# Substitutions in a nanobody designed against a MerR family regulator

The target was a MerR family transcriptional regulator from Alphaproteobacteria.

Target sequence: MQIGELSRRCGVSARMLRYYERQGLLRPDRTPAGYRQYHRADVVAVRRIVRLNRAGLTLTMIKRLLPCAHPTGAGFSPCPEFTDGVRRQLAEIDQRIAALTDSRRLLRSYLAEAETVPRAATRP

Starting nanobody (VHH), numbered sequentially along the chain: EVQLVESGGGLVQPGGSLRLSCAASGRTFDITIMAWFRQAPGQEREFVAGIRVKAGEILYADSVRGRFTNSRDNSKNTLYLQMNSLRAEDTAVYYCAASDFPLSYDLSGRRSYDYWGQGTLVTVSS

Predicted structure:
Amino acid sequence: MQIGELSRRCGVSARMLRYYERQGLLRPDRTPAGYRQYHRADVVAVRRIVRLNRAGLTLTMIKRLLPCAHPTGAGFSPCPEFTDGVRRQLAEIDQRIAALTDSRRLLRSYLAEAETVPRAATRP
Amino acid sequence: EVQLVESGGGLVQPGGSLRLSCAASGRTFDITIMAWFRQAPGQEREFVAGIRVKAGEILYADSVRGRFTNSRDNSKNTLYLQMNSLRAEDTAVYYCAASDFPLSYDLSGRRSYDYWGQGTLVTVSS
């Protein structure tokens, strides 16, 4: 299949597919005319990359985890690259959640102060 | 750069056994897959057995399943092929192959492999 069909099957722009290739995540064949040629395995590969990227992993991290992946399934072997990388990413996600929680609390506080409805005049 | 050196080929009688070795050297830490291929005279090079180095998956061609055992010594970056119950049709030049591409979905495809050894001849003759 050509890059246009791969793009449609995976929901990823042709520009992004070429970017994946430059990052060493795809290695398409070429036709005699010089066009990229993709196979069914490339659909599986791209869908996995997209799923991991949506989970917050950078393409650099994805490239390091893929050697631990099971090609026929969605899972990974518990090799050090996978376990250490995912634990690091989870820790970073937890820090972002904490920061967002603090931001939400602050904004709710400002909104409560600015509302025109009278608040309780005093509290003990 | 990865270099692959096969050894262990030779002449064996039908029903016999032989063990092939493939030693990898160079930037071996990045190797993600290794395989054995073979080529009989007048035939295309065909997949025999492969392994995903990190995940540990092993795949065999149907023609050798149950007779050949593919294994790897991670500490030595060496791939082994134990060949038992050898037949005349197993006569071929056996090639070791490897790749450092992060995840190749077709372990049996020649195009999945970037590095190739020079081959070792196995002759099964009565």

All structures and outcomes described here were predicted by computation rather than measured.

## T32R and P102E

The starting nanobody served as the first template. Its CDR1 residue Thr32, which rested on target Pro67, became arginine, and its CDR3 residue Pro102, which lay against target Lys63 and Leu66, became glutamate. The variant ranked far lower and could not be placed reliably on the target. Long, charged side chains may have fitted this helix less well than compact ones, although the two effects were not separated.

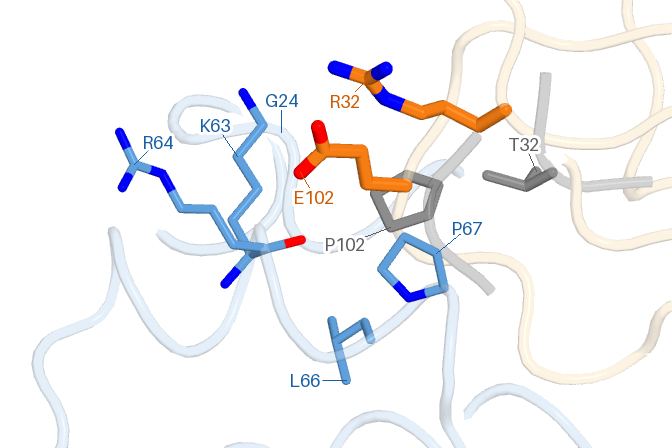
P102E and T32R near target Lys63, Leu66 and Pro67, with old side chains in gray, new ones in orange and target residues in blue. Throughout, dashed lines are the polar contacts of just the one model drawn; the text counts only contacts that most of the models share.

## L103F and Y105G

In CDR3, Leu103 was changed to phenylalanine and Tyr105 to glycine. The leucine had touched target Leu66, while the tyrosine had contacted target Ala41, Val44, Ala45 and Pro71 and hydrogen-bonded to Arg48. Together, the substitutions were predicted to weaken binding greatly, and no dependable complex emerged. Crowding at position 103, loss of the ring that covered a largely nonpolar patch, or a loop loosened by glycine could each have contributed.

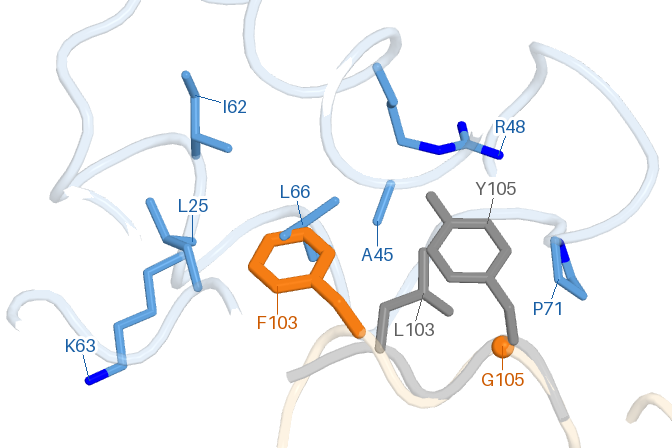
Y105G and L103F, laid onto the template's pose, with target Ala45, Arg48, Leu66 and Pro71.

## E57M

Methionine replaced Glu57, a CDR2 residue that lay against target Pro71. The result was a much poorer predicted binder whose position on the target was uncertain. The original contact did not explain this, since methionine can also pack against proline. The carboxylate may have helped to organize the binder's own loop.

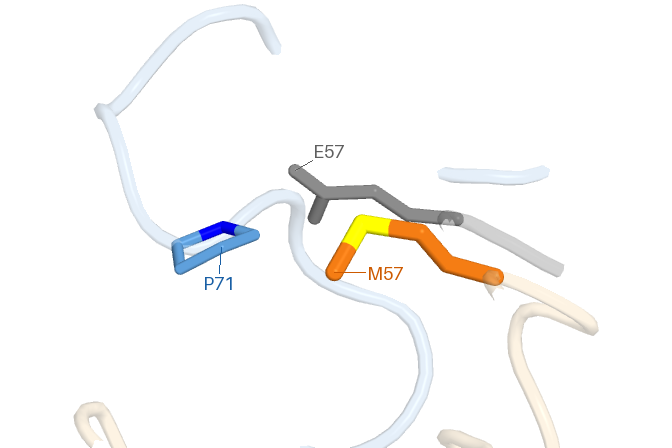
E57M beside target Pro71.

## F101S

Phe101 in CDR3, which covered the target loop formed by Leu25, Leu26 and Arg27, was substituted with serine. This variant ranked far below the template and had no well-defined binding mode. A small polar side chain probably could not supply the broad hydrophobic surface that the ring had presented to the loop.

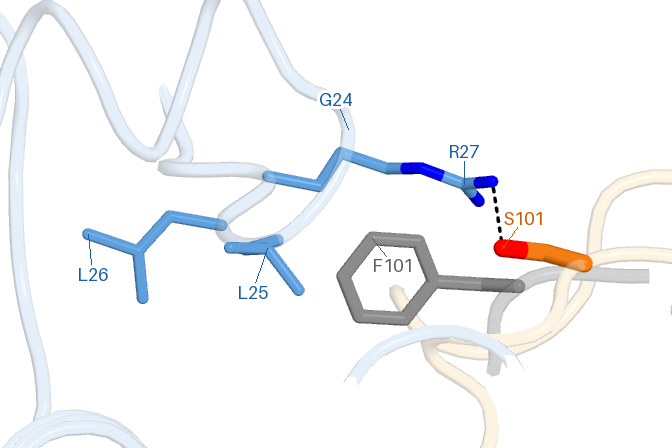
F101S with target Gly24, Leu25, Leu26 and Arg27.

## K54F and F101D

Lys54 in CDR2, which touched target Pro67 and formed a salt bridge with Glu81, became phenylalanine. At the same time, binder Phe101, seated on target Leu25 through Arg27, became aspartate. Predicted binding weakened sharply, and the new contacts could not be assigned. Removing a charge pair and putting a carboxylate beside leucines were both plausible causes, but their shares were unknown.

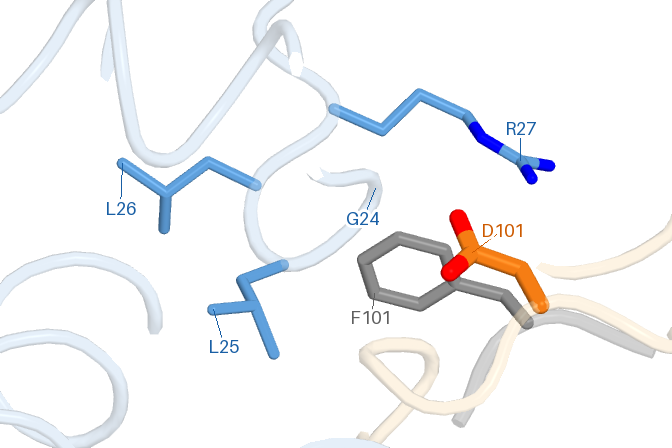
F101D, laid onto the template's pose, with target Gly24 through Arg27.

## P102Y

Binder Pro102, in contact with target Lys63 and Leu66, was exchanged for tyrosine. The substitution gave a far poorer predicted binder with no settled orientation. Proline restricts the backbone and takes up little room, so it may have both fitted against the helix and held its binder neighbors Phe101 and Leu103 in place.

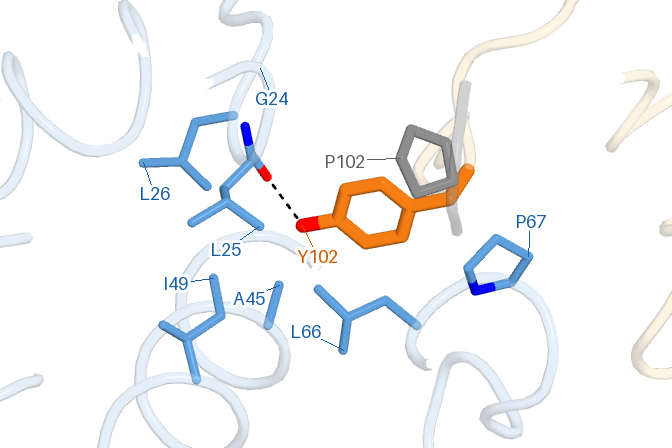
P102Y among target Leu25, Leu26, Ala45, Ile49, Leu66 and Pro67.

## F101L and L103N

This variant carried leucine in place of Phe101, which had lain along target Leu25 through Arg27, and asparagine in place of Leu103, which had met target Leu66. It ranked much lower than the template, and its modelled placement was unreliable. Both substitutions reduced the nonpolar surface of CDR3, a likely reason for the decline. Whether leucine alone would have served at position 101 remained open.

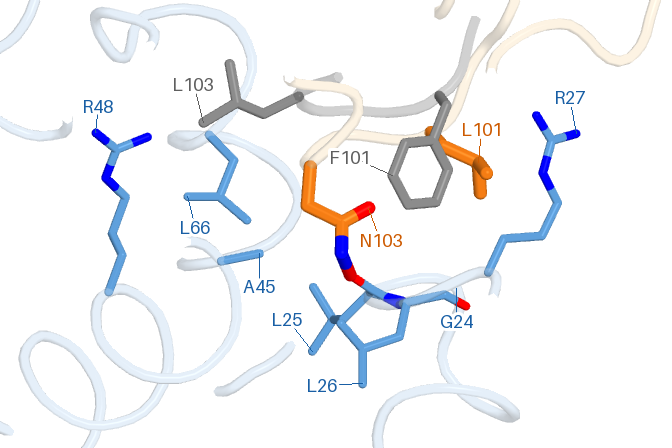
L103N and F101L with target Leu25, Leu26, Arg27, Arg48 and Leu66.

## S99G and D100T

Earlier in CDR3, Ser99 became glycine and Asp100 became threonine. The serine had only grazed target Arg27, and the aspartate had made no consistent contact with the target. The variant ranked higher and became the template.

Neither new residue engaged the target steadily, and the hydrogen bond from binder Tyr105 to target Arg48 was lost, so the contacts did not account for the gain. Glycine's backbone freedom or the removal of a negative charge may have let the adjoining hydrophobic segment sit more favorably. Neither substitution was tested alone.

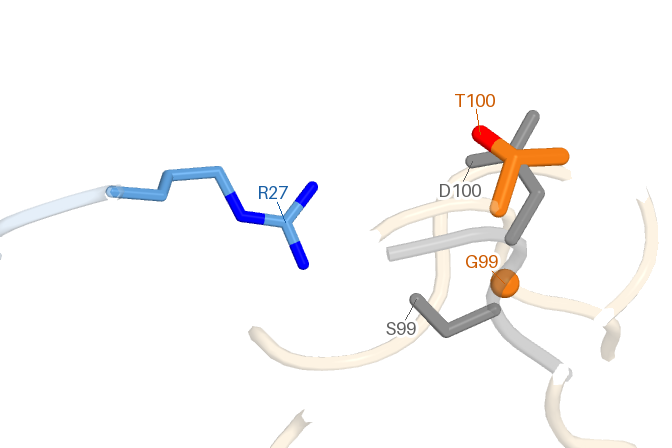
S99G and D100T with target Arg27.

## K54R

In the new template, binder Lys54 lay against target Pro67, Cys68 and Glu81 and kept its salt bridge with Glu81. Replacing it with arginine was predicted to weaken binding severely, leaving no trustworthy arrangement of the two proteins. Because arginine is also positive, charge alone was evidently insufficient. The site may have favored lysine's slender chain and compact amine over a broad guanidinium group.

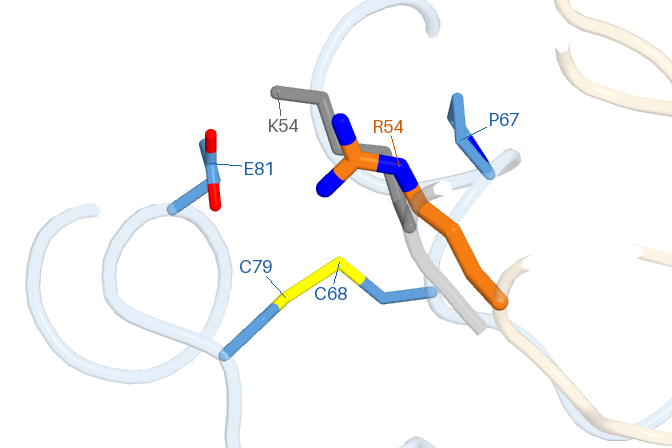
K54R with target Pro67, Cys68, Cys79 and Glu81.

## Y105S

Serine was substituted for binder Tyr105, whose steady contact in this template was with target Ala41. The variant was a much poorer predicted binder and lacked a clear position on the target. The drop was larger than that modest contact suggested. The ring may have filled space at the interface or supported the fold of CDR3 in a way that a small residue could not.

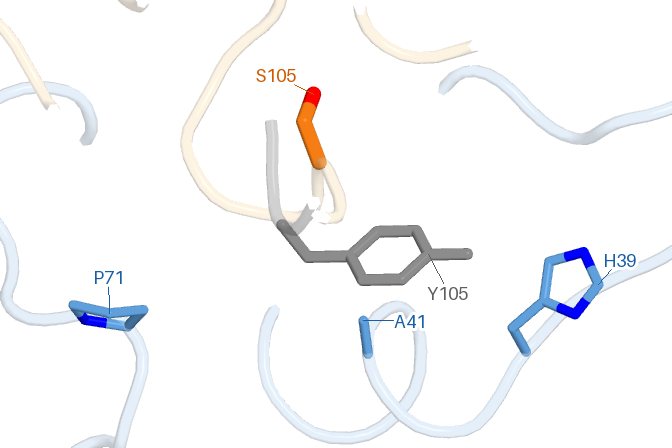
Y105S with target His39, Ala41 and Pro71.

## S112W

Ser112, late in CDR3 and in only marginal contact with target Arg27, was changed to tryptophan. This gave a better predicted binder, which was carried forward as the template with S99G and D100T retained.

Trp112 lay against target Arg27. Binder Arg111 also gained backbone-mediated hydrogen bonding with Arg27, and binder Phe101 extended its contact to target Gly24. An indole offers a broad face to arginine's aliphatic chain and charged end, and this pairing probably helped to seat CDR3 along the target loop.

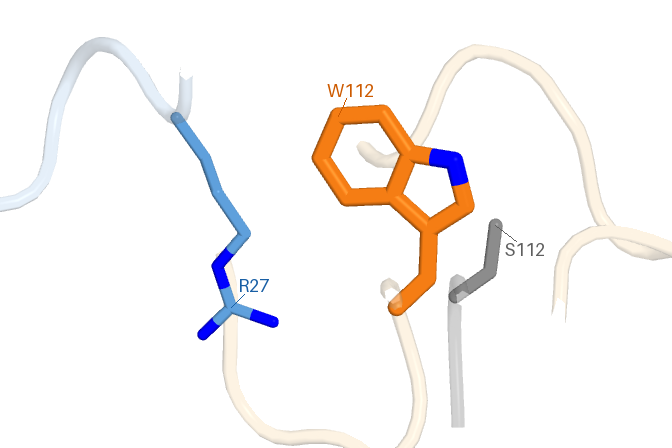
S112W beside target Arg27.

## R52A

Arg52 in CDR2, which rested on target Pro71, was shortened to alanine. The variant ranked far below the Trp112 template.

Ala52 still touched Pro71. Binder Ala55 regained a backbone hydrogen bond to target Ser77 seen in the starting design, and binder Glu57 again met Pro71. Meanwhile, binder Arg111 switched its salt bridge from target Asp29 to Asp42. These shifts suggested that arginine's reach or charge had helped to position the nanobody, and that the added contacts did not compensate.

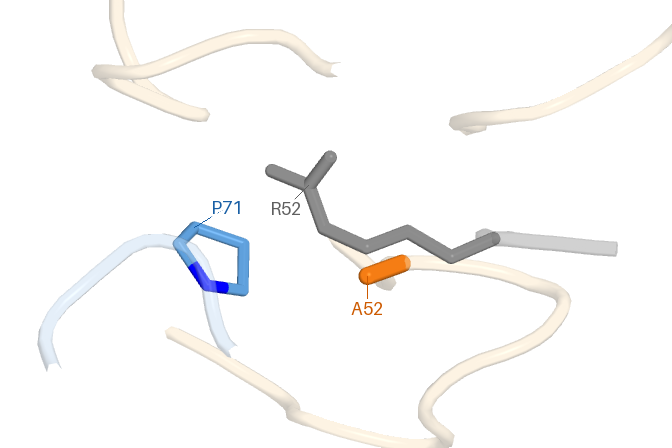
R52A beside target Pro71.

## L103K

Binder Leu103, by now nestled against target Leu66, Ala69 and Pro71, was replaced with lysine. A large loss of binding strength was predicted, and no convincing complex was obtained. All of those target partners are nonpolar, so the likely cost was placing a charged amine where a branched hydrocarbon had fitted.

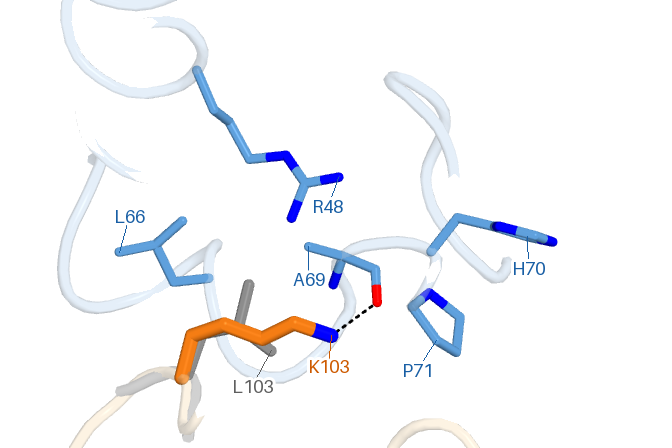
L103K with target Arg48, Leu66, Ala69, His70 and Pro71.

## R52Y and L103M

Tyrosine replaced binder Arg52, which touched target Pro71, and methionine replaced binder Leu103, which touched target Leu66, Ala69 and Pro71. The combination ranked much lower than the template. Both new residues kept the partners of the old ones, so the contacts offered no explanation. Loss of arginine's charge or of leucine's branched shape may have mattered, but the variant did not distinguish them.

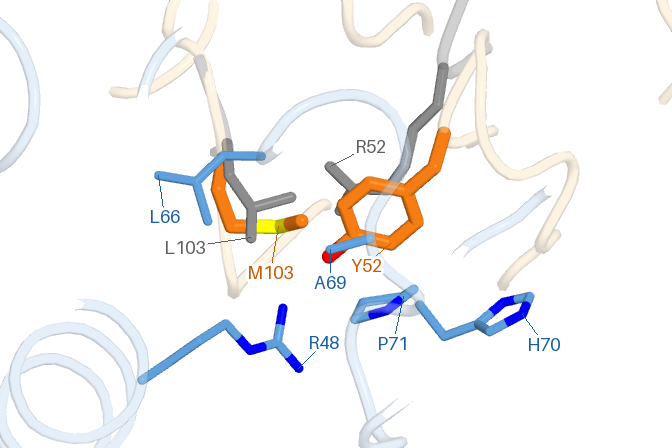
L103M and R52Y with target Leu66, Ala69, His70 and Pro71.

## R52F and R111L

Binder Arg52, next to target Pro71, became phenylalanine, and binder Arg111 became leucine. Arg111 had hydrogen-bonded with target Arg27 and had lain against Asp29, forming a salt bridge with it. The variant was a far poorer predicted binder, with no reliable fit to the target, and the template was kept. Leucine could supply neither the salt bridge nor side-chain hydrogen bonds, which probably contributed, although losing Arg52 had already been costly on its own in R52A.

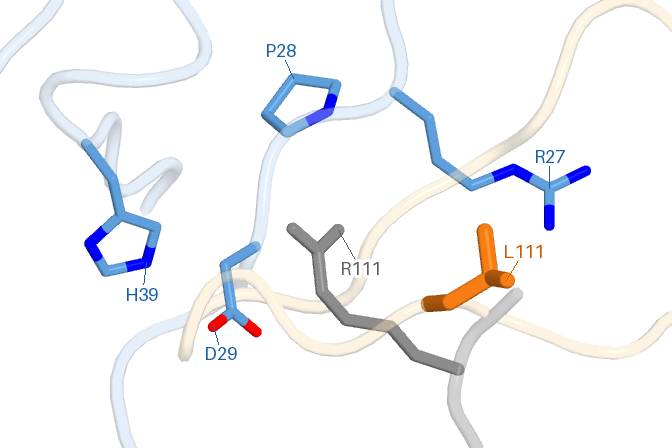
R111L, laid onto the template's pose, with target Arg27, Pro28, Asp29 and His39.

## The design carried forward

The best design overall combined S99G, D100T and S112W. It ranked far higher than the starting nanobody, although its modelled interface was only moderately certain.

Final sequence: EVQLVESGGGLVQPGGSLRLSCAASGRTFDITIMAWFRQAPGQEREFVAGIRVKAGEILYADSVRGRFTNSRDNSKNTLYLQMNSLRAEDTAVYYCAAGTFPLSYDLSGRRWYDYWGQGTLVTVSS

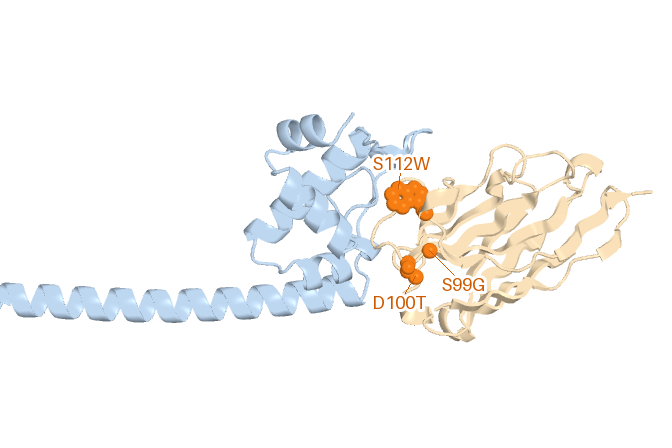
The whole final complex, with the target in pale blue, the binder in pale orange and the side chains changed by S99G, D100T and S112W as orange spheres.

## What the predictions favored

The predictions favored a hydrophobic CDR3 segment spanning the target's Gly24–Arg27 loop and its Lys63–Pro71 stretch. This meant an aromatic Phe101 on the loop, a compact Pro102 on the helix and a branched Leu103 against target Leu66, Ala69 and Pro71, with the ring of binder Tyr105 by target Ala41. Target Arg27 was a second focus, receiving packing from Trp112, hydrogen bonding from Arg111 and a salt bridge from Asp114, while binder Arg111 also paired with target Asp29. Outside CDR3, the favored design kept Thr32 on target Pro67, Arg52 on target Pro71 and Lys54 paired with target Glu81.

Single substitutions argued against serine at binder position 101 or 105, tyrosine at 102, lysine at 103, alanine at 52, methionine at 57 and even the conservative arginine at 54. The predicted gains came from leaving the established contact residues intact and changing CDR3 positions that had made little or no contact, with glycine and threonine together at 99 and 100 and a large aromatic side chain at 112.